Interviewer: An arginine stands out on this site, on a strand between two glycines. It belongs to our target, a YlxR domain-containing protein from Bacillota, and the binder is a nanobody.

Target sequence: MKVKKIPQRSCIGCGTKKDKKDLIRIVRTPDGDIVLDRTGKKAGRGAYVCDDPSCIQKAFASKSLERAFDIPVSKECKDALLEELKKS

Starting nanobody: EVQLVESGGGLVQPGGSLTLSCAASGFTFDDYDMAWYRQAPGKKRELVAYITSGGNTDYMKSVKGRFTISRDNAKNSVYLQMNSLRAEDTAVYYCAARDGYIDKDYWGQGTLVTVSS

This is the structural model for those sequences.
């Protein structure tokens, strides 16, 4: 019986490595949309952040999203993502 | 070590078709997301098509209906079928892989596609 590794990602806010399932996933789609992905199944390049207000604020106040996605991310896009994150 | 080798690029007429292939080695392919990017001279690299390890796909708007990404996990390969090619599809096409377990991306060297009369 082979034990599978647990997928891990680094939080773009604090840099801490955690299990992927314990992080919030934000996706850059091929159309260039940047959206919240609560299912984990959306096709596109993912970036991950702790479900923690401090980490979320750090990630969105910095260029972390831009670096992760290698595209510009507008203030309007960041504001829309933050509003979406408030909707539990 | 992970290596990605693209092939299938070349010169093709507008309206024509071409299949790009990307052979992966050095890992168990099934757990990786795969993607095709392209970069035309003087342009930023674009994410053209994405396929998750679970088989979910998405495409940039300008290629939807013309391009199809697929994967063959038994052959450790990902493909891009390009139909109804246009001059604006001319670019170097790159295969990319996202490690399923660690926070790491891998890139191929690229294959040139030229669409011209």
């Amino acid at each position: 019986m082979k034990v599978k590794k647990i997928p891990q990602r680094s939080c773009i806010g604090c840099g801490t490595k955690k299990d992927k399932k314990d992080l919030i996933r934000i996706v850059r789609t091929p159309d260039g949309d940047i959206v919240l992905d609560r299912t984990g199944k959306k096709a596109g390049r993912g970036a991950y952040v702790c479900d923690d207000p401090s980490c979320i604020q750090k990630a969105f106040a910095s260029k972390s999203l831009e670096r992760a996605f290698d595209i510009p991310v507008s203030k309007e896009c960041k504001d829309a993502l933050l509003e979406e994150l408030k909707k539990s | 070590e992970v290596q990605l080798v693209e092939s299938g690029g070349g010169l093709v007429q507008p309206g024509g078709s071409l299949t790009l292939s990307c052979a992966a080695s050095g890992f168990t392919f099934d757990d990786y997301d795969m993607a095709w990017y392209r970069q035309a001279p003087g342009k930023k690299r674009e994410l053209v098509a994405y396929i998750t390890s679970g088989g979910n796909t998405d495409y940039m708007k300008s290629v939807k209906g013309r391009f199809t990404i697929s994967r063959d996990n038994a052959k450790n390969s990902v493909y891009l079928q390009m139909n109804s090619l246009r001059a604006e599809d001319t670019a170097v096409y790159y295969c990319a892989a996202r490690d399923g377990y660690i926070d790491k991306d891998y890139w191929g060297q690229g294959t040139l596609v030229t669409v011209s009369s």

What meets that arginine?

Designer: Target R45 forms a salt bridge with binder D105, while binder R98 brings a like charge close by. Numbering is sequential along each chain, with no antibody scheme. Every verdict on binding comes from a predicted interface score, and the structures too are computed, not measured.

Interviewer: The first candidate edits the binder's CDR3 with Y101→L, I102→T and D103→N. How does it fare?

Designer: It is inferior by the score, so the start remains the current lead. Y101 rests on target K5 and P7 and pairs its backbone with target Q8. In a shifted pose, L101 meets target Q8, R9, S10 and K17, but T102 and N103 lose their predecessors' hydrogen bonds, which may be the cost.

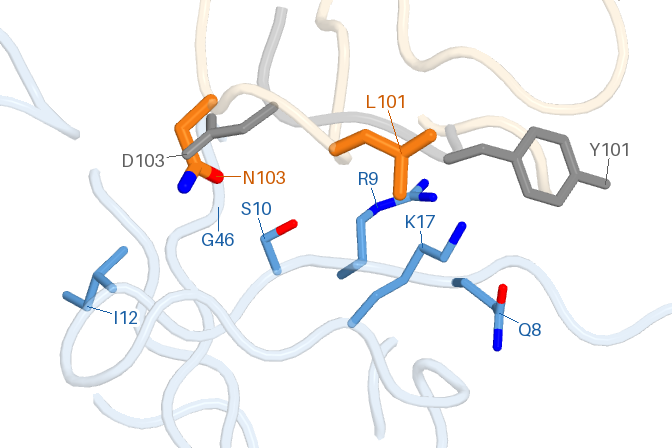
Y101→L and D103→N near target Q8, R9 and S10, with the old binder laid onto the new pose, old side chains gray, new ones orange and target residues blue. Each close-up shows one of several predicted models, with close polar atoms joined by dashes; the text counts only contacts that most of the models share.

Interviewer: What about Y50→I in CDR2, with I102→N and D103→Q?

Designer: These are predicted to stabilize the complex, and all three enter the current lead. I50 gives up tyrosine's hydrogen bond to the target G44 backbone and lies against target P30, G44 and R45. N102 has no steady partner. Where D103 leans on target R9 and bonds to the S10 backbone, the longer Q103 reaches target I12 and hydrogen-bonds to S10 and the C11 backbone. Binder Y37 also gains a bond to target R45. No single edit can take the credit.

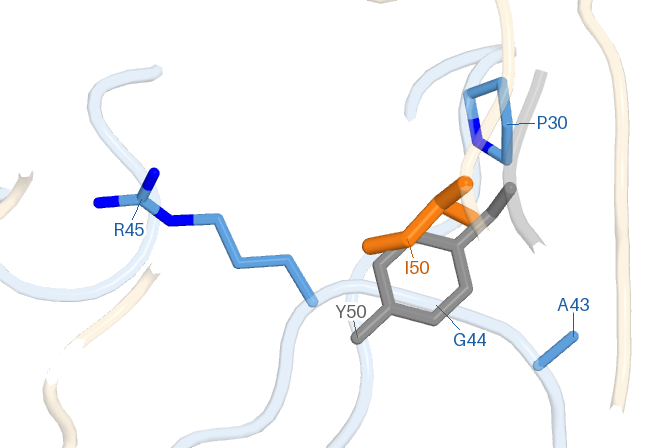
Y50→I beside target P30, A43, G44 and R45.

Interviewer: And G100→L with Y101→S, in CDR3?

Designer: The pair is predicted to diminish binding sharply. In the current lead, both backbones hydrogen-bond to target S10, and Y101 now lies on target Q8 and K17. The candidate cannot be placed reliably, so I can only infer that leucine crowds the loop or that serine cannot replace the ring.

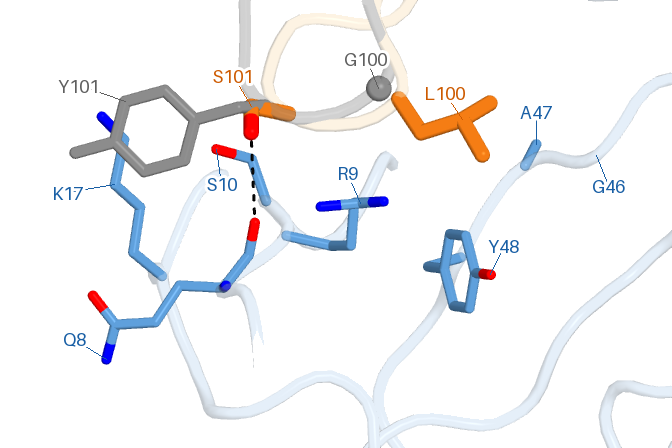
G100→L and Y101→S near target Q8, S10 and K17.

Interviewer: What happens with D30→Q in CDR1 and S53→Y in CDR2?

Designer: That candidate is far inferior by the score, with no dependable pose. D30 only grazes target K4, as S53 does target K20, so the contacts don't explain the drop.

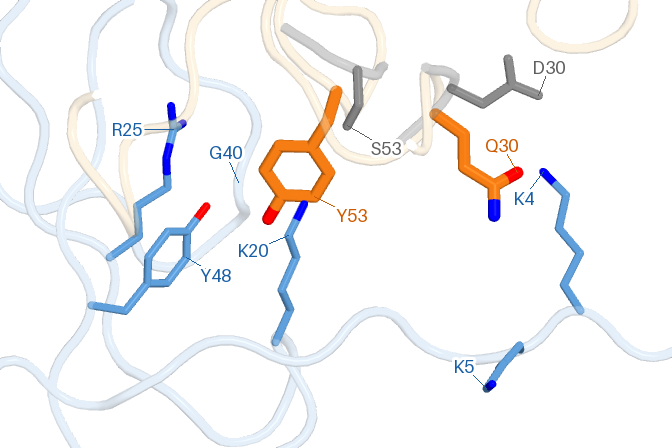
D30→Q and S53→Y near target K4 and K20.

Interviewer: Suppose CDR3 takes G100→D, Y101→D and D105→Y.

Designer: This is predicted to destabilize the complex greatly, and its placement is uncertain. Tyrosine cannot keep D105's salt bridge to target R45, and aspartate lacks the ring that covers target Q8 and K17. Either loss could matter, as could disturbing G100's bonds to target S10.

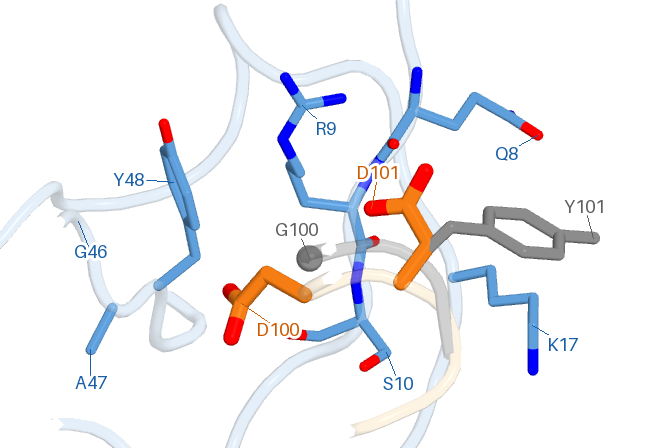
G100→D and Y101→D, overlaid on the earlier pose, near target Q8, S10 and K17.

Interviewer: How do D31→S and D33→E in CDR1 compare?

Designer: They are about level by the score, and neither is carried forward. Binder position 31 bonds to target R9 through its backbone, which serine does too. E33 keeps the salt bridge to target R25 and, being longer, also reaches target R45 and the G46 backbone, without evident benefit.

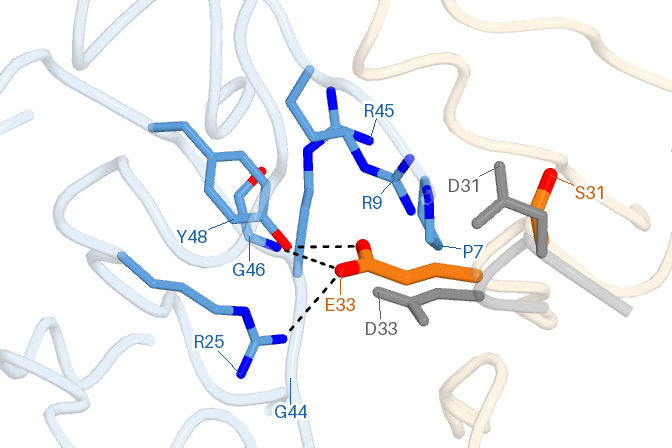
D31→S and D33→E with target R9, R25, R45 and G46.

Interviewer: Take one edit in each CDR: D30→F, I50→L and G100→H.

Designer: Binding is predicted to diminish steeply, and no clear pose emerges. D30 is peripheral, but I50 fits against target P30, G44 and R45, and G100 pairs with target S10. Different branching or a bulky ring might spoil those fits.

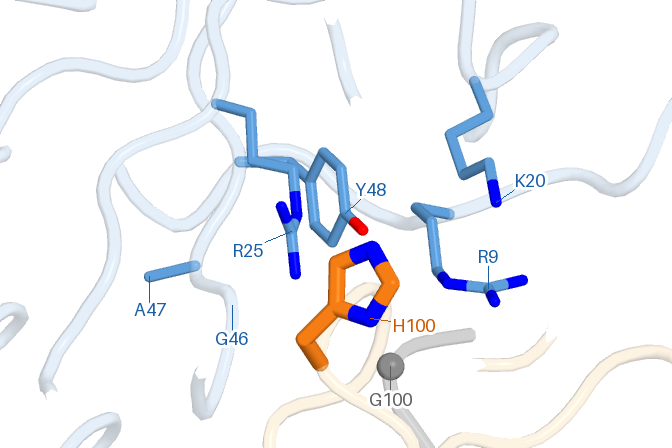
G100→H, overlaid on the earlier pose, near target R9, G46 and Y48.

Interviewer: What do I50→Y and D58→G in CDR2 do alongside Q103→G?

Designer: They are predicted to destabilize the complex severely, leaving its geometry unresolved. The glycines remove side chains that touch the target, D58 at its P30 and A43, and Q103 at its S10, C11 and I12. The start accommodates Y50, so I suspect those deletions more.

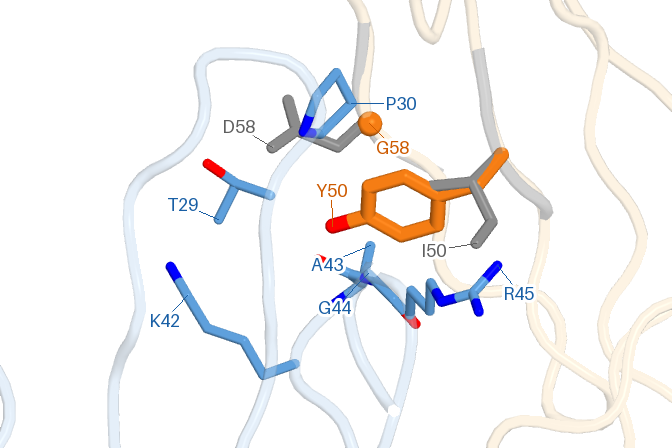
I50→Y and D58→G, overlaid on the earlier pose, near target P30, A43 and G44.

Interviewer: And the CDR2 neighbours, D58→Y and Y59→L?

Designer: Far inferior by the score, without a trustworthy pose. Y59 only brushes target P30 and D31, whereas D58 sits against target P30 and A43. Tyrosine may be too large for that spot.

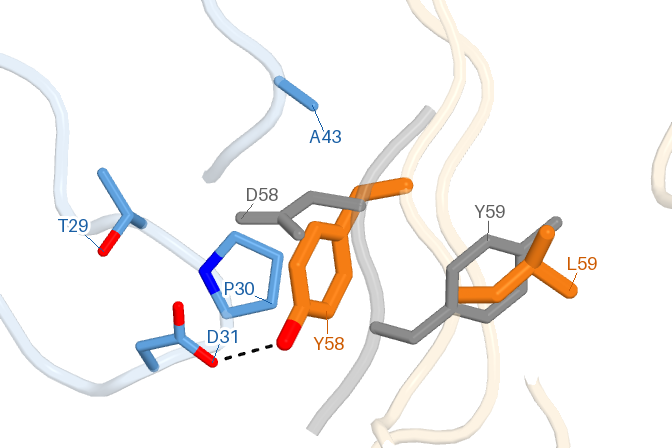
D58→Y and Y59→L beside target P30, D31 and A43.

Interviewer: What comes of R98→E with Y101→D in CDR3?

Designer: They are predicted to diminish binding greatly. E98 does turn a like-charge encounter with target R45 into a salt bridge. But D101 hardly engages the strand that tyrosine holds, the pose shifts, and binder I50 leaves target P30 and R45. One attractive charge pair apparently cannot repay those losses.

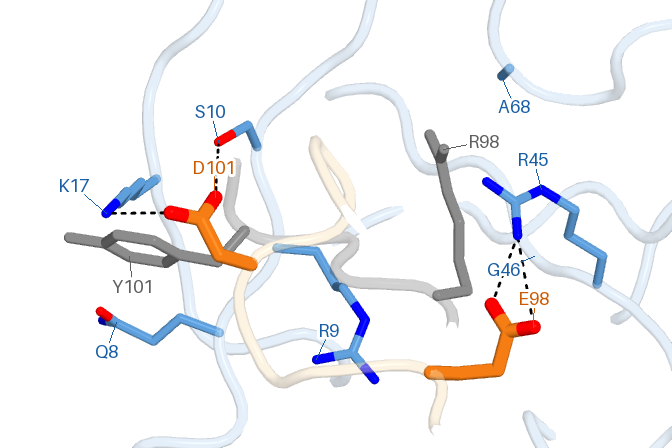
R98→E and Y101→D near target Q8, S10 and R45.

Interviewer: How about D31→F and Q103→W?

Designer: The score ranks this far inferior, and its docking is unclear. Binder D31 offers target R9 a backbone bond, while Q103 makes polar contacts with target S10 and C11. Large aromatics may not fit where these smaller residues do.

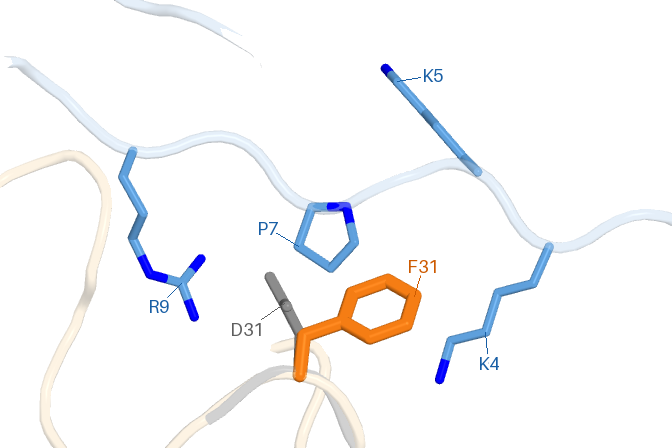
D31→F, overlaid on the earlier pose, near target K4, P7 and R9.

Interviewer: Consider I50→M with R98→L.

Designer: That is predicted to destabilize the complex substantially, with no credible pose. Leucine removes the like charge beside target R45, but R98 also lies against that residue, as does I50. Changing both may loosen the packing there.

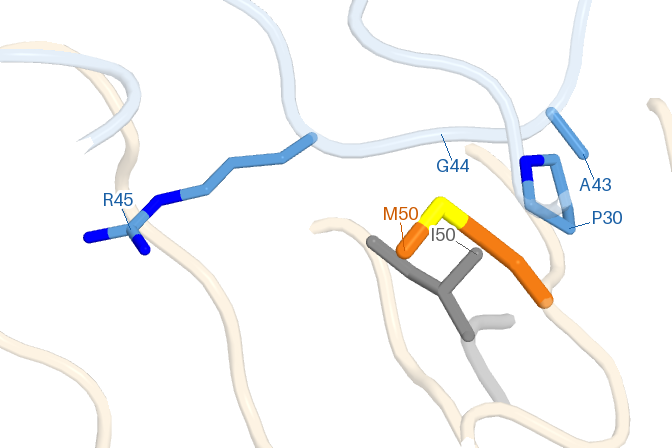
I50→M beside target P30, G44 and R45.

Interviewer: What follows from D33→E, T52→S in CDR2, and R98→Q?

Designer: The result is far inferior by the score. E33 still pairs with target R25 and Q98 still touches target R45, but S52, lacking threonine's methyl, lets go of target A43. The pose shifts, and binder G100 loses its backbone pairing with target S10. Since E33 is tolerated earlier, the other edits are likelier causes.

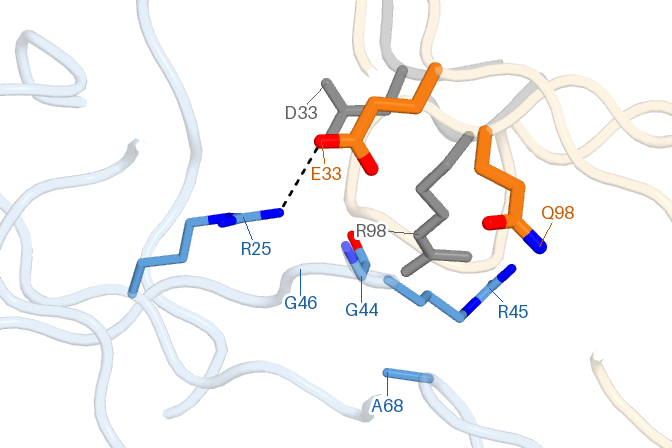
D33→E and R98→Q near target R25 and R45.

Interviewer: And N56→D in CDR2 with G100→N?

Designer: Together they are predicted to boost binding, and both join the current lead. N100 keeps glycine's backbone bonds to target S10, settles against target R9 and Y48, and adds a hydrogen bond to the target G46 backbone. D56 trades a bond to the target K41 backbone and contact with A43 for packing against K41. A small amide seems to suit the first spot and an acid the lysine-rich loop, though their effects aren't separated.

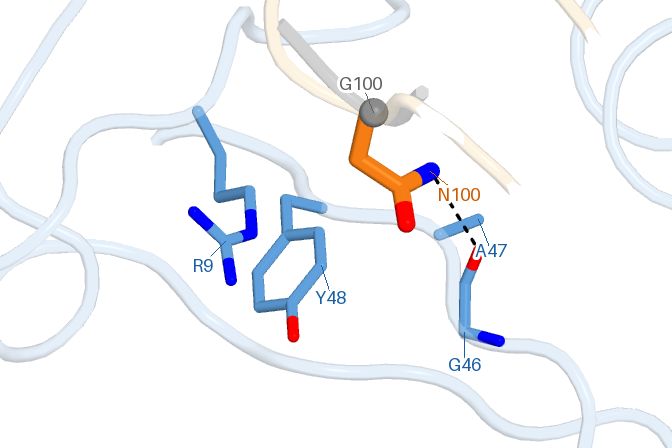
G100→N among target R9, G46, A47 and Y48.

Interviewer: From there, what about T52→S, D56→E and N100→R?

Designer: They are predicted to destabilize the complex markedly, and no pose is convincing. Arginine would bring bulk and positive charge beside target R9, where N100 fits. The other edits may weaken contact with target A43 and K41.

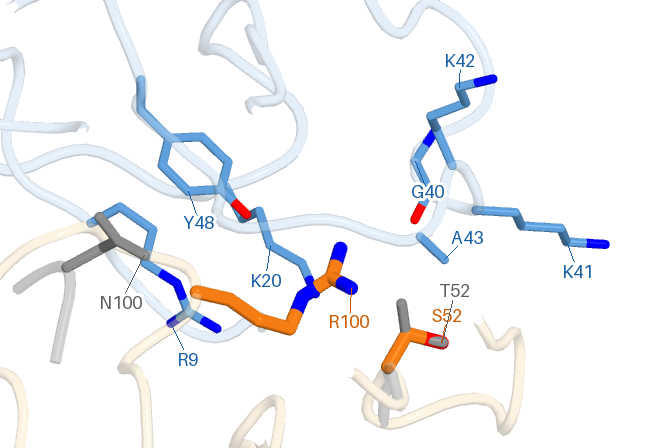
N100→R and T52→S, overlaid on the earlier pose, near target R9, A43 and Y48.

Interviewer: How does the candidate with I50→T, T52→R and Q103→G do?

Designer: It is far inferior by the score and has no reliable placement. Threonine offers target P30 less nonpolar surface, arginine replaces a compact contact with target A43, and glycine has no side chain to reach target I12. Any of these could contribute.

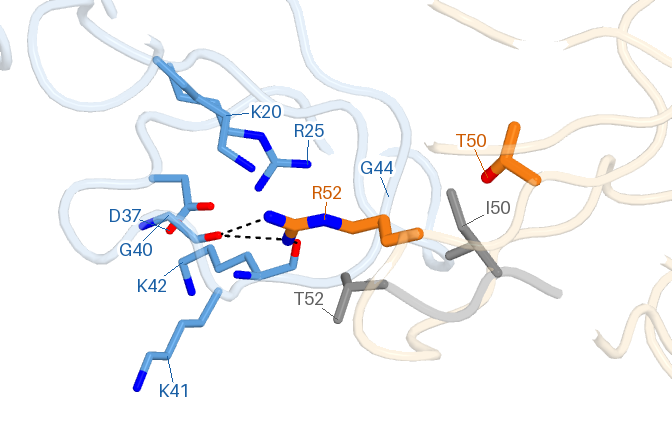
T52→R and I50→T near target R25, K41 and G44.

Interviewer: What of D31→V, D56→E and D105→E?

Designer: These are predicted to diminish binding heavily, leaving the pose in doubt. Binder D31 now only skims target P7 and R9. Both glutamates preserve charge, so length may matter opposite target K41 or R45, though valine cannot be excluded.

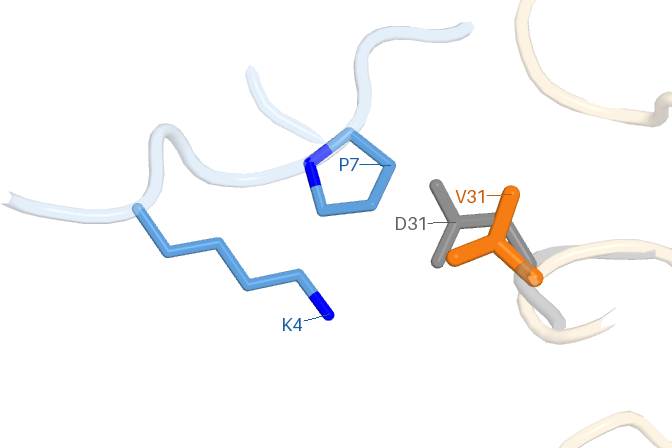
D31→V, overlaid on the earlier pose, near target K4 and P7.

Interviewer: And D33→S with D56→G?

Designer: The pair is predicted to destabilize the complex greatly, with no settled pose. It removes the acid that bridges to target R25 and the one resting on target K41, plausibly weakening attraction to this basic surface.

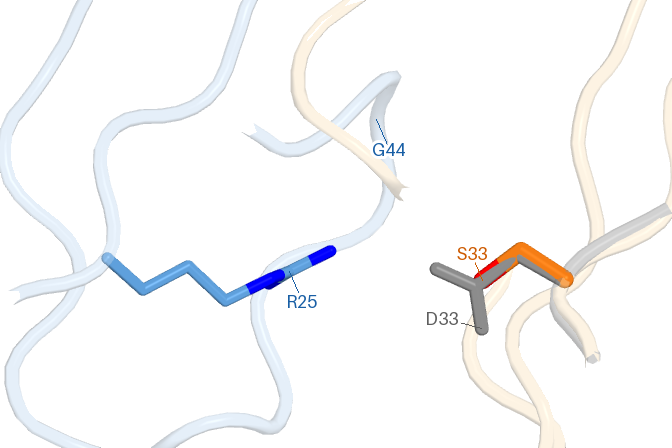
D33→S, overlaid on the earlier pose, near target R25 and G44.

Interviewer: Which design is best overall?

Designer: The one carrying Y50→I, N56→D, G100→N, I102→N and D103→Q. It is far superior to the start by the score, with moderate confidence in its predicted interface.

Its sequence: EVQLVESGGGLVQPGGSLTLSCAASGFTFDDYDMAWYRQAPGKKRELVAIITSGGDTDYMKSVKGRFTISRDNAKNSVYLQMNSLRAEDTAVYYCAARDNYNQKDYWGQGTLVTVSS

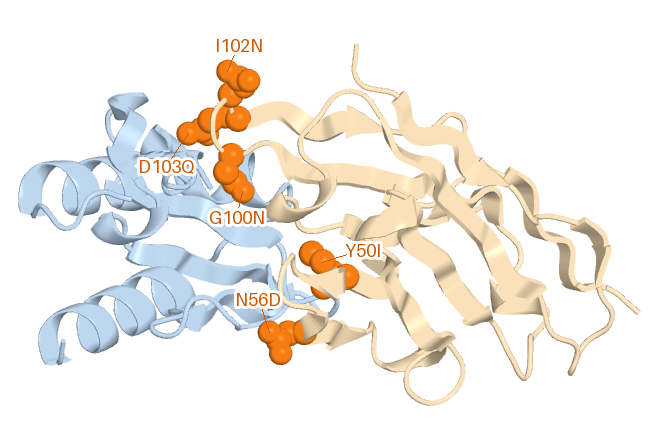
The whole final complex, with the target pale blue, the binder pale orange and side chains that differ from the start as orange spheres.

Interviewer: So what does this target want from a binder?

Designer: The predictions favor acids facing its basic residues: binder D33 at target R25, D105 at target R45 and D56 at target K41. In CDR3 they favor backbone bonds to target S10, with a small amide at 100, an aromatic at 101 and glutamine at 103 reaching target I12. Compact, branched I50 and T52, helped by binder L47 and D58, cover the patch around target P30 and A43.

They disfavor candidates that strip away these side chains, put leucine, histidine, arginine or aspartate at 100, or replace binder R98, despite its charge. Those warnings all come from combined edits, so they apply most firmly to the combinations.